User: The target is a nucleotidyltransferase from an unclassified Nitratiruptor.

Target sequence: MLAKRLKHYFYEADIHIGKIQRAKKVLKEVMPLKSLKLEEKYLDKLDILAFRFAKLQDLLGEKIFRNILEYSGYPVDGKRFVEILAELEKEKFLDVDSWIELRKYRNFLAHEYPHEEELRIEAINFIFENSDYLTEITKKLEKYYHEIESSGN

Starting nanobody: QVQLVESGGGLVQAGGSLRLSCAASGFTLRFGIMYWYRQAPGKEREWVAAILASAGDTRYADSVKGRFTISRDNAKNTVYLQMNSLKPEDTAVYYCNVVLPGAVGGPESYWGQGTQVTVSA

Computed backbone of the complex, before any changes:
Amino acid sequence: MLAKRLKHYFYEADIHIGKIQRAKKVLKEVMPLKSLKLEEKYLDKLDILAFRFAKLQDLLGEKIFRNILEYSGYPVDGKRFVEILAELEKEKFLDVDSWIELRKYRNFLAHEYPHEEELRIEAINFIFENSDYLTEITKKLEKYYHEIESSGN
Amino acid sequence: QVQLVESGGGLVQAGGSLRLSCAASGFTLRFGIMYWYRQAPGKEREWVAAILASAGDTRYADSVKGRFTISRDNAKNTVYLQMNSLKPEDTAVYYCNVVLPGAVGGPESYWGQGTQVTVSA
């Protein structure tokens, strides 16, 4: 059932947001990074940040986006992901170019690229500065979910 | 698409100054590594300077340290190379380069067309 499924996805998203925010609170002391030569406590928080950012973006893109549009009455069957993003942008939930740019940095951090230490530093700083955008998208969609529930119940 | 456009090249006497600009477009969030390279006739392209956008960390080739300054204006998405105390050996085509995560997440490099700098004795 869409409503119950979405409720679970938003609960899961809030867990990722909480982990991201707690990691950022510690990392704030060393941002922006100029080097990866850091104490273990900061390296651990970088891993949490990168992992939870990726999980939140995947949850949004693979589960929440399509399901929230279907719940609102938008026909999602047969739609490609770019069409799903375009509809969300039309409804003012996100900016497609920003979403795509965030995904590129997330994908870079998910892989090992030898000899790209400087770009890795930039990608970490980027994710730190821009992780709130995923939170904003999540909160907008969660508010919309509750609005649909209150109007249809 | 990423685009880089250099400007500010020209002819200058030794001891003079020039400021190169590299206007970047095609990316929304302004993080990445910006470089200046140069290539003199008959020589290999060589690295000159780098700037990390987020931290403002700058790096220079030994041949230009103390004479050249790289800087970035994030609001304009533009990188500058201030070149002072120019020498005839600085004569080259200067190229702007950016390295960003690409479509599949791997590092991708984008180049401008170059701008000619000529330093007369």

All structures and effects on binding are computed, not measured.

Numbering each chain sequentially, what do T28N and P101F do in the binder?

Expert: Binder Thr28 makes a backbone hydrogen bond to target Glu101, and Pro101 in CDR3 rests against target Lys104, Tyr105, Phe108 and Leu119. The variant comes out far behind in the prediction, with no reliable placement. Phenylalanine may be too large for proline's niche, though either change could be responsible. The starting design remains the template.

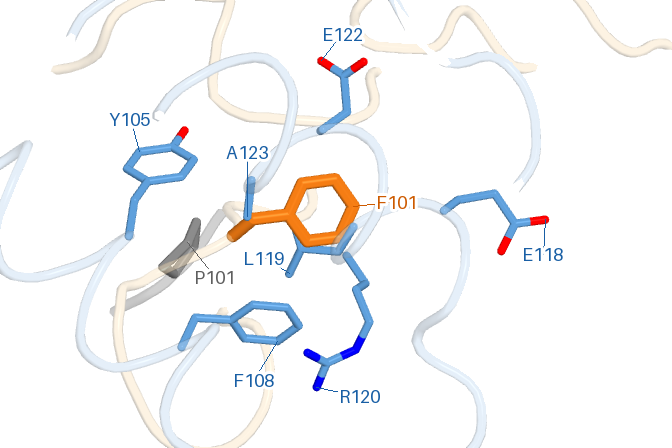
P101F overlaid on the earlier pose near target Tyr105, Phe108 and Leu119, with the old side chain gray, the new orange and target residues blue. In every panel, a dashed line is a polar contact in that particular model; the text counts only contacts that most of the models share.

User: What about G32T, I33L and G105F?

Expert: In CDR1, Gly32 makes a backbone hydrogen bond to target Glu122, and Ile33 lies against target Glu118 and Leu119. Gly105 in CDR3 grazes target Lys104, Asn107, Phe108 and Tyr113. This variant falls far behind and has no dependable bound model. Side chains in place of the glycines may crowd the interface or distort the loops.

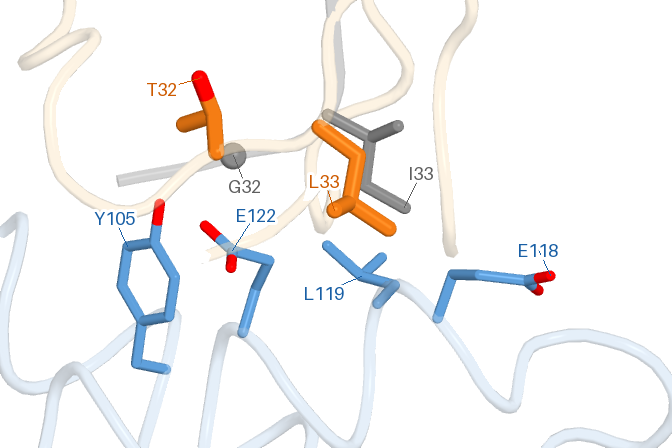
I33L and G32T on the earlier pose, beside target Glu118, Leu119 and Glu122.

User: And V104D alone?

Expert: Val104 in CDR3 only brushes target Asn107 and Tyr113. The change comes out ahead in the prediction and enters the template. Aspartate keeps those light contacts and adds one with target His111. A polar group may suit this lightly engaged position, but the contacts do not explain the gain.

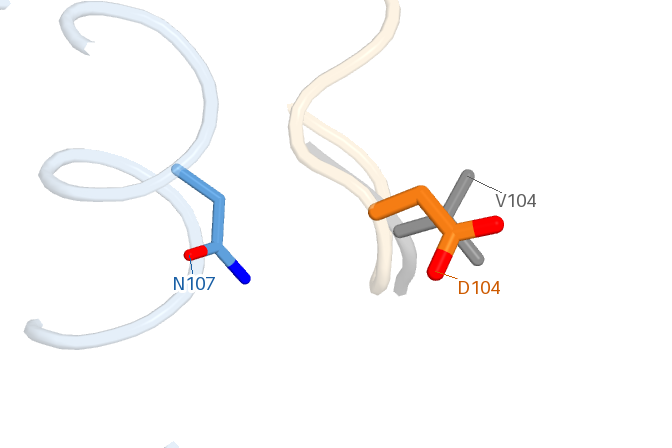
V104D beside target Asn107.

User: How do F31Y, S54K and P101S fare?

Expert: Phe31 in CDR1 leans on target Asn125, Phe126 and Glu129, while Ser54 in CDR2 hydrogen-bonds to target Glu122 and Asn125. Pro101 meets target Lys104, Tyr105 and Phe108. The prediction puts the variant far behind, without a trustworthy pose. All three loops change at contact points, so the cause cannot be singled out.

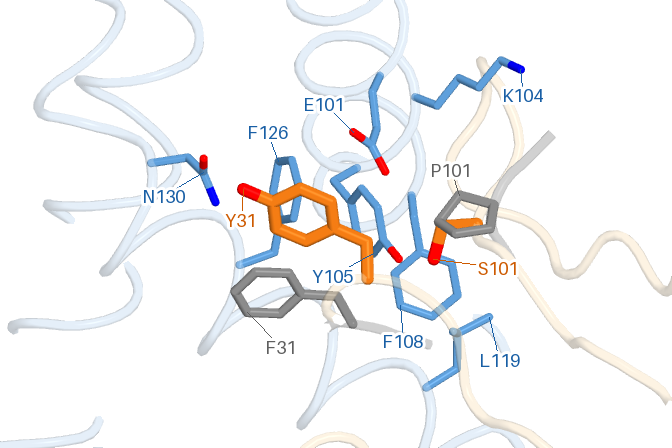
F31Y and P101S on the earlier pose, with target Tyr105, Phe108 and Phe126.

User: What does F31Y do by itself?

Expert: It adds a hydroxyl to the ring lying against target Asn125, Phe126 and Glu129. The variant comes out far behind. Tyrosine keeps only the packing against Phe126, and binder Arg30 loses a salt bridge to target Glu129. In this template, the hydroxyl may keep the ring from seating fully.

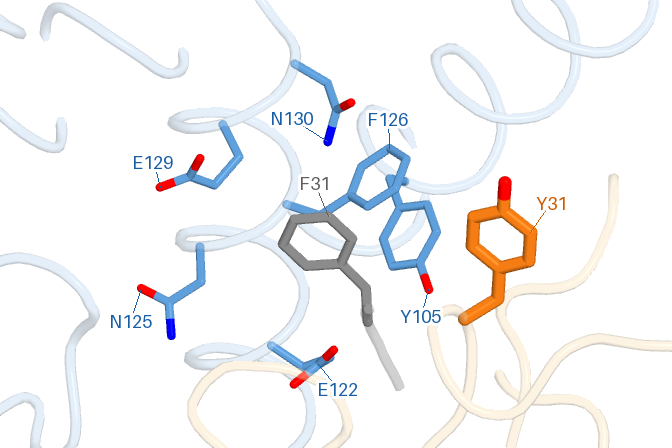
F31Y among target Asn125, Phe126 and Glu129.

User: What happens with G105N?

Expert: Binder Gly105 skims target Lys104, Asn107, Phe108 and Tyr113. Asparagine lands far behind in the prediction, with no credible docking. Despite its faint contacts, the position probably needs glycine's small size or backbone freedom.

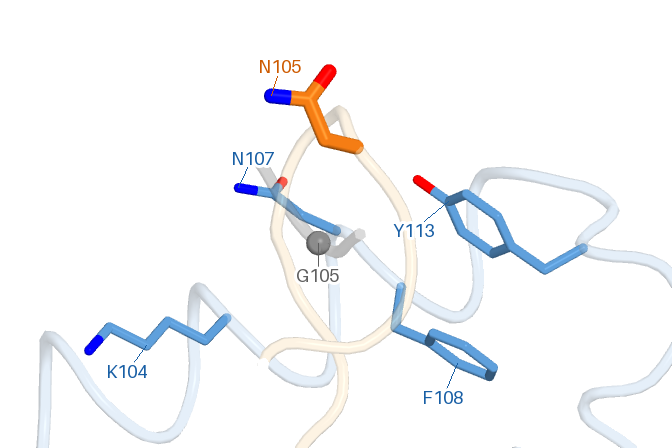
G105N on the earlier pose, near target Lys104, Asn107, Phe108 and Tyr113.

User: And F31Y combined with I33V and D57S?

Expert: Phe31 contacts target Asn125, Phe126 and Glu129, Ile33 meets target Glu118 and Leu119, and Asp57 in CDR2 has no lasting partner. This combination comes out ahead and becomes the template.

Tyr31 keeps the ring's contacts and adds packing and a backbone hydrogen bond to target Tyr105. Val33 retains isoleucine's partners, and Ser57 grazes target Lys34. Binder Arg30 again loses its salt bridge, so that loss alone is unlikely to explain the earlier F31Y result. Perhaps the smaller valine lets CDR1 settle around tyrosine, or removing aspartate helps near an acidic surface.

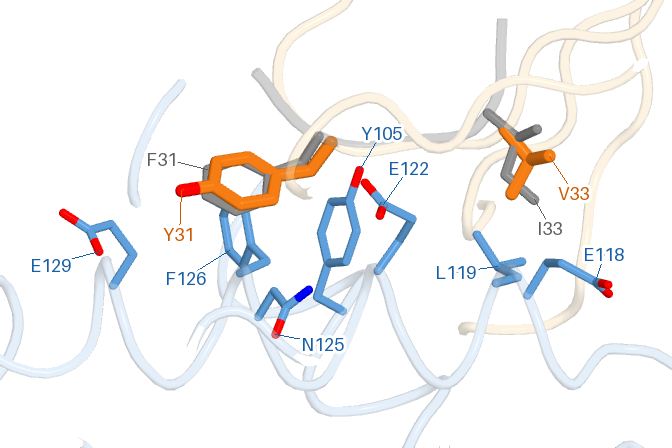
F31Y and I33V with target Tyr105, Glu118, Leu119 and Phe126.

User: What comes of L52M, G102Y and P107L?

Expert: Leu52 in CDR2 nestles against target Glu118, Ile121 and Glu122. In CDR3, Gly102 brushes target Lys104, and Pro107 rests on target Phe108, Tyr113 and Glu116. The variant ends up far behind, its placement unresolved. Replacing both a glycine and a proline may reshape CDR3, though methionine could contribute.

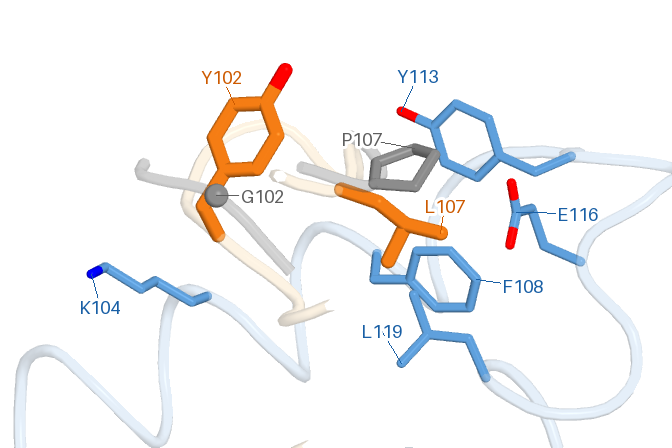
P107L and G102Y on the earlier pose, near target Lys104, Phe108 and Tyr113.

User: How about G32A with D104V?

Expert: Gly32 bonds through its backbone to target Glu122, and Asp104 lightly touches target Asn107 and His111. The pair comes out far behind in the prediction. The binder shifts, leaving Ala32 without a steady contact and Val104 just reaching target Glu62. Valine was compatible with the starting pose, so alanine's methyl group is the likelier cause of the move.

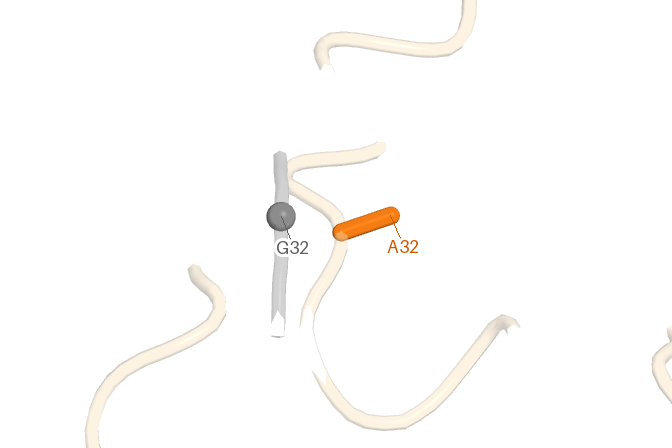
G32A with the old binder laid onto the new pose and no target residue close enough to draw.

User: What do V33L, Y35W and R59G do?

Expert: All three positions face target Glu118: Val33 packs against it and neighboring Leu119, Tyr35 grazes it, and Arg59 forms a salt bridge with it. The variant drops far behind, and no convincing complex emerges. Losing the charge pair while adding bulk nearby plausibly disrupts this patch.

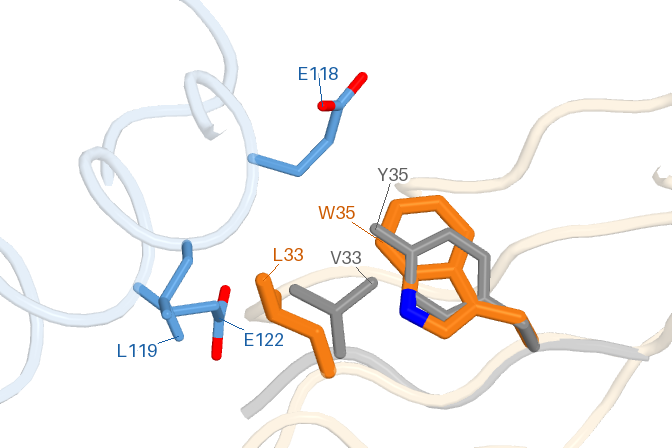
V33L and Y35W on the earlier pose, beside target Glu118, Leu119 and Glu122.

User: And L100T with A103I?

Expert: Both CDR3 residues make only glancing contacts, Leu100 with target Tyr105 and Leu119, and Ala103 with target Lys104 and Asn107. The prediction places this variant ahead, making it the template.

Thr100 keeps the same light contacts, while Ile103 gains a backbone hydrogen bond to target Asn107. Binder Ala55 gains backbone bonds to target Lys34 and Glu122 as binder Ala53 loses its bond to Glu122, and Pro107 trades target Phe108 for Leu119. The two beta-branched residues may steady CDR3 and subtly reseat the binder, but their effects are not separated.

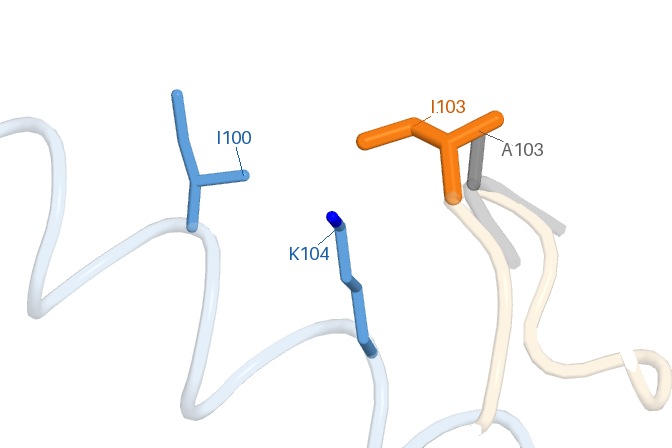
A103I near target Ile100 and Lys104.

User: What about R30S, L52D and A55P?

Expert: Arg30 brushes target Glu122, Leu52 lies against target Glu118, Ile121 and Glu122, and Ala55 has backbone bonds to target Lys34 and Glu122. This set comes out far behind.

Ser30 has no stable contact, Asp52 puts negative charge beside target Glu122, and Pro55 rests on target Pro32. Binder Ser54 loses its bonds to Glu122, and Tyr31 its packing against target Asn125. Charge repulsion and proline's missing backbone NH probably undo the hydrogen-bond network.

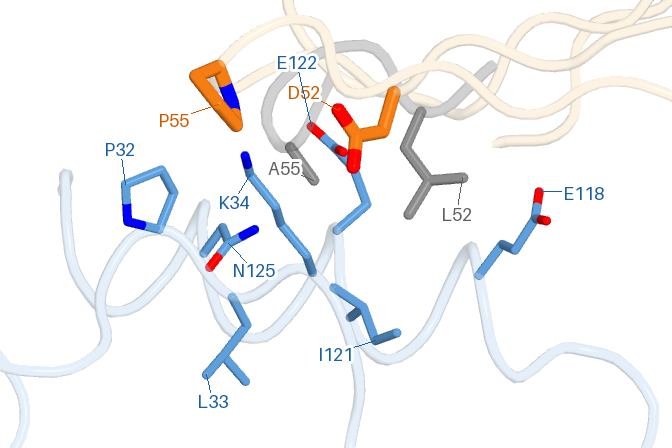
L52D and A55P with target Pro32, Lys34, Glu118 and Glu122.

User: How do P101I and G105V turn out?

Expert: Pro101 sits among target Lys104, Tyr105, Phe108 and Leu119, and Gly105 skims the surface around target Asn107 and Tyr113. The variant trails far behind in the prediction, lacking a reliable pose. Branched side chains may not fit where CDR3 approaches the target helix.

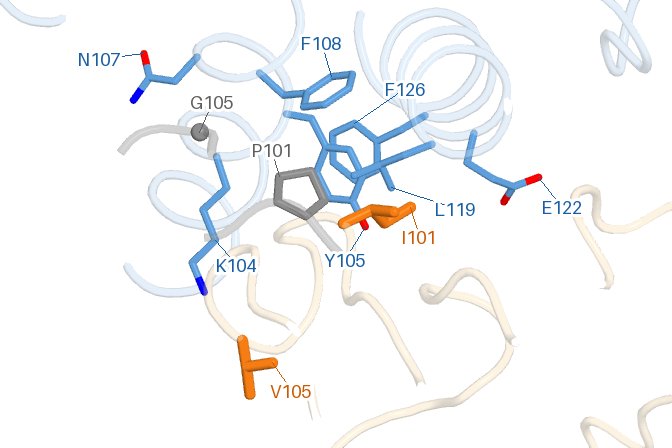
P101I and G105V on the earlier pose, near target Tyr105, Asn107 and Phe108.

User: And Y31V, A55V and I103V?

Expert: Tyr31 spans target Tyr105, Asn125, Phe126 and Glu129. Backbone bonds link Ala55 to target Lys34 and Glu122, and Ile103 to target Asn107. The variant comes out behind.

Val31 touches only target Glu101 and Tyr105, Val55 exchanges alanine's bonds for contact with target Pro32, and Val103 keeps the Asn107 bond. Binder Gly32, Val33 and Ala53 gain contacts, but Ser54 loses its bond to target Asn125 and Pro101 leaves target Phe108. The gains probably cannot replace the aromatic ring's reach and the lost bonds.

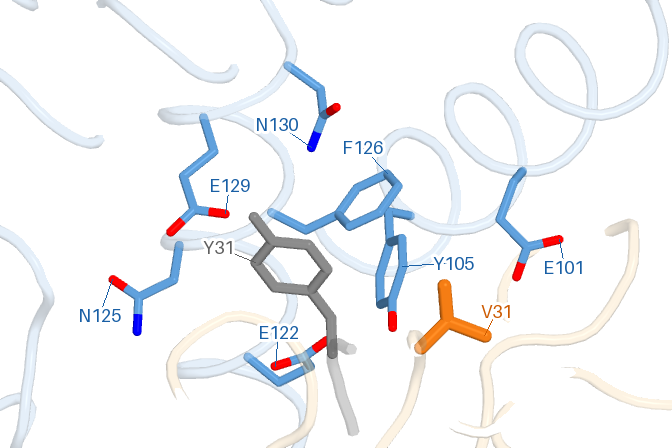
Y31V with target Glu101, Tyr105, Asn125 and Phe126.

User: What happens with G32A and T100I?

Expert: Gly32 has its backbone bond to target Glu122, and Thr100 grazes target Tyr105 and Leu119. The pair finishes behind in the prediction. Ala32 loses that bond and merely brushes target Tyr105 and Glu122, while isoleucine keeps threonine's contacts. Binder Ala55 loses its backbone bonds, and Ala53 and Pro107 return to their earlier partners. The added methyl may obstruct the close approach to Glu122, although T100I could share the blame.

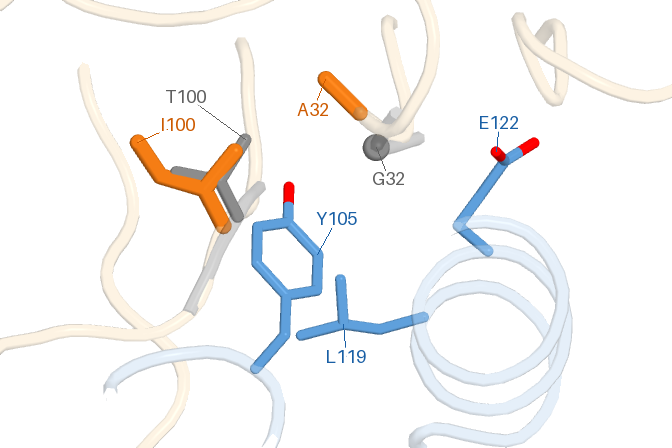
G32A and T100I beside target Tyr105, Leu119 and Glu122.

User: What about A55Y, P101D and G106Y?

Expert: Backbone bonds join Ala55 to target Lys34 and Glu122, and Gly106 to target Tyr113. Pro101 occupies the niche by target Tyr105, Phe108 and Leu119. The variant comes out far behind and cannot be placed with confidence. A charge in that largely nonpolar niche is probably costly, and either tyrosine may clash.

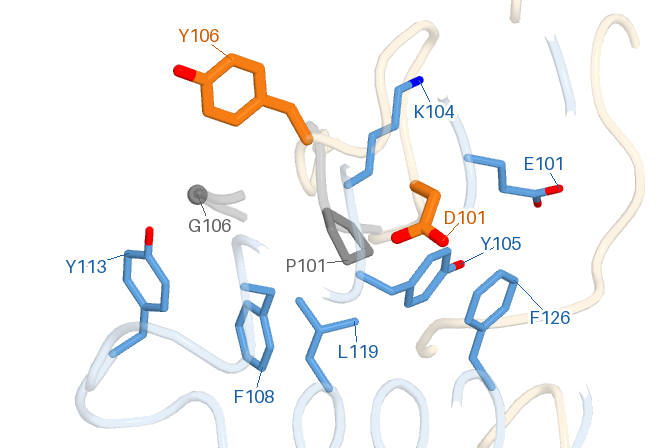
P101D and G106Y on the earlier pose, near target Tyr105, Phe108 and Tyr113.

User: How does G105Y fare alone?

Expert: Gly105 lightly touches target Lys104, Asn107, Phe108 and Tyr113. Tyrosine falls far behind in the prediction. The binder moves, and the new side chain hydrogen-bonds to target Asp58, Arg103 and the Gln57 backbone, packing against a patch that includes target Phe81. Binder Ala55 and Ile103 lose their backbone bonds. The ring probably cannot fit the original site, so its new contacts reflect displacement.

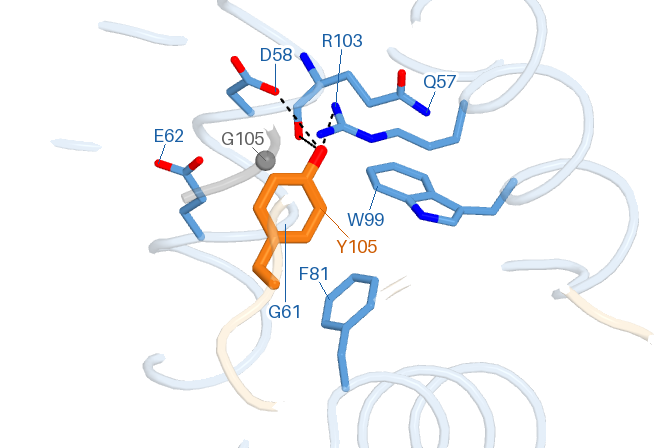
G105Y with the old binder laid onto the new pose, near target Gln57, Asp58, Phe81 and Arg103.

User: And P101Y?

Expert: Pro101 is tucked against target Lys104, Tyr105, Phe108 and Leu119. This change comes out far behind, with no dependable bound arrangement. Because it stands alone, it suggests that proline's compact shape or rigid backbone matters in itself.

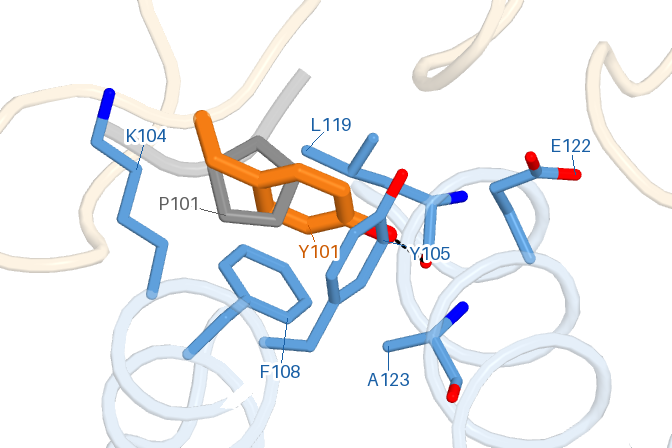
P101Y among target Lys104, Tyr105, Phe108 and Leu119.

User: Which design is best overall?

Expert: The template carrying F31Y, I33V, D57S, L100T, A103I and V104D comes out far ahead of the start in the prediction, with a confidently modelled interface.

Its sequence is: QVQLVESGGGLVQAGGSLRLSCAASGFTLRYGVMYWYRQAPGKEREWVAAILASAGSTRYADSVKGRFTISRDNAKNTVYLQMNSLKPEDTAVYYCNVVTPGIDGGPESYWGQGTQVTVSA

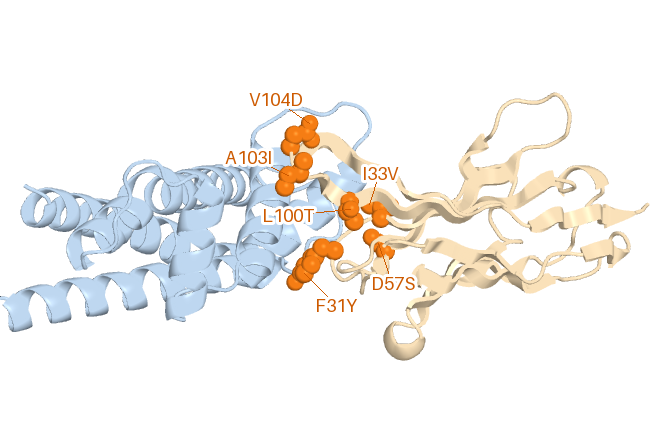
The whole final complex, with the target pale blue, the binder pale orange and side chains that differ from the start as orange spheres.

User: What does this target want from a binder?

Expert: The predictions favor small residues that hydrogen-bond to target Glu122, namely binder Gly32, Ser54 and Ala55. Beside them, nonpolar Val33 and Leu52 pack against target Glu118, and Arg59 pairs with its charge. Binder position 31 favors an aromatic ring against target Phe126, with tyrosine coming out ahead only alongside I33V and D57S.

In CDR3, they favor Pro101 against target Tyr105, Phe108 and Leu119, glycine at 105, and Gly106 and Pro107 by target Tyr113. Binder positions 100, 103 and 104 offer room for change, with Thr100 and Ile103 favored as a pair and Asp104 on its own.

They disfavor replacing binder Pro101 or adding side chains at 32 or 105. On evidence from combined changes, they also disfavor negative charge beside target Glu122 and extra bulk or a lost salt bridge at target Glu118.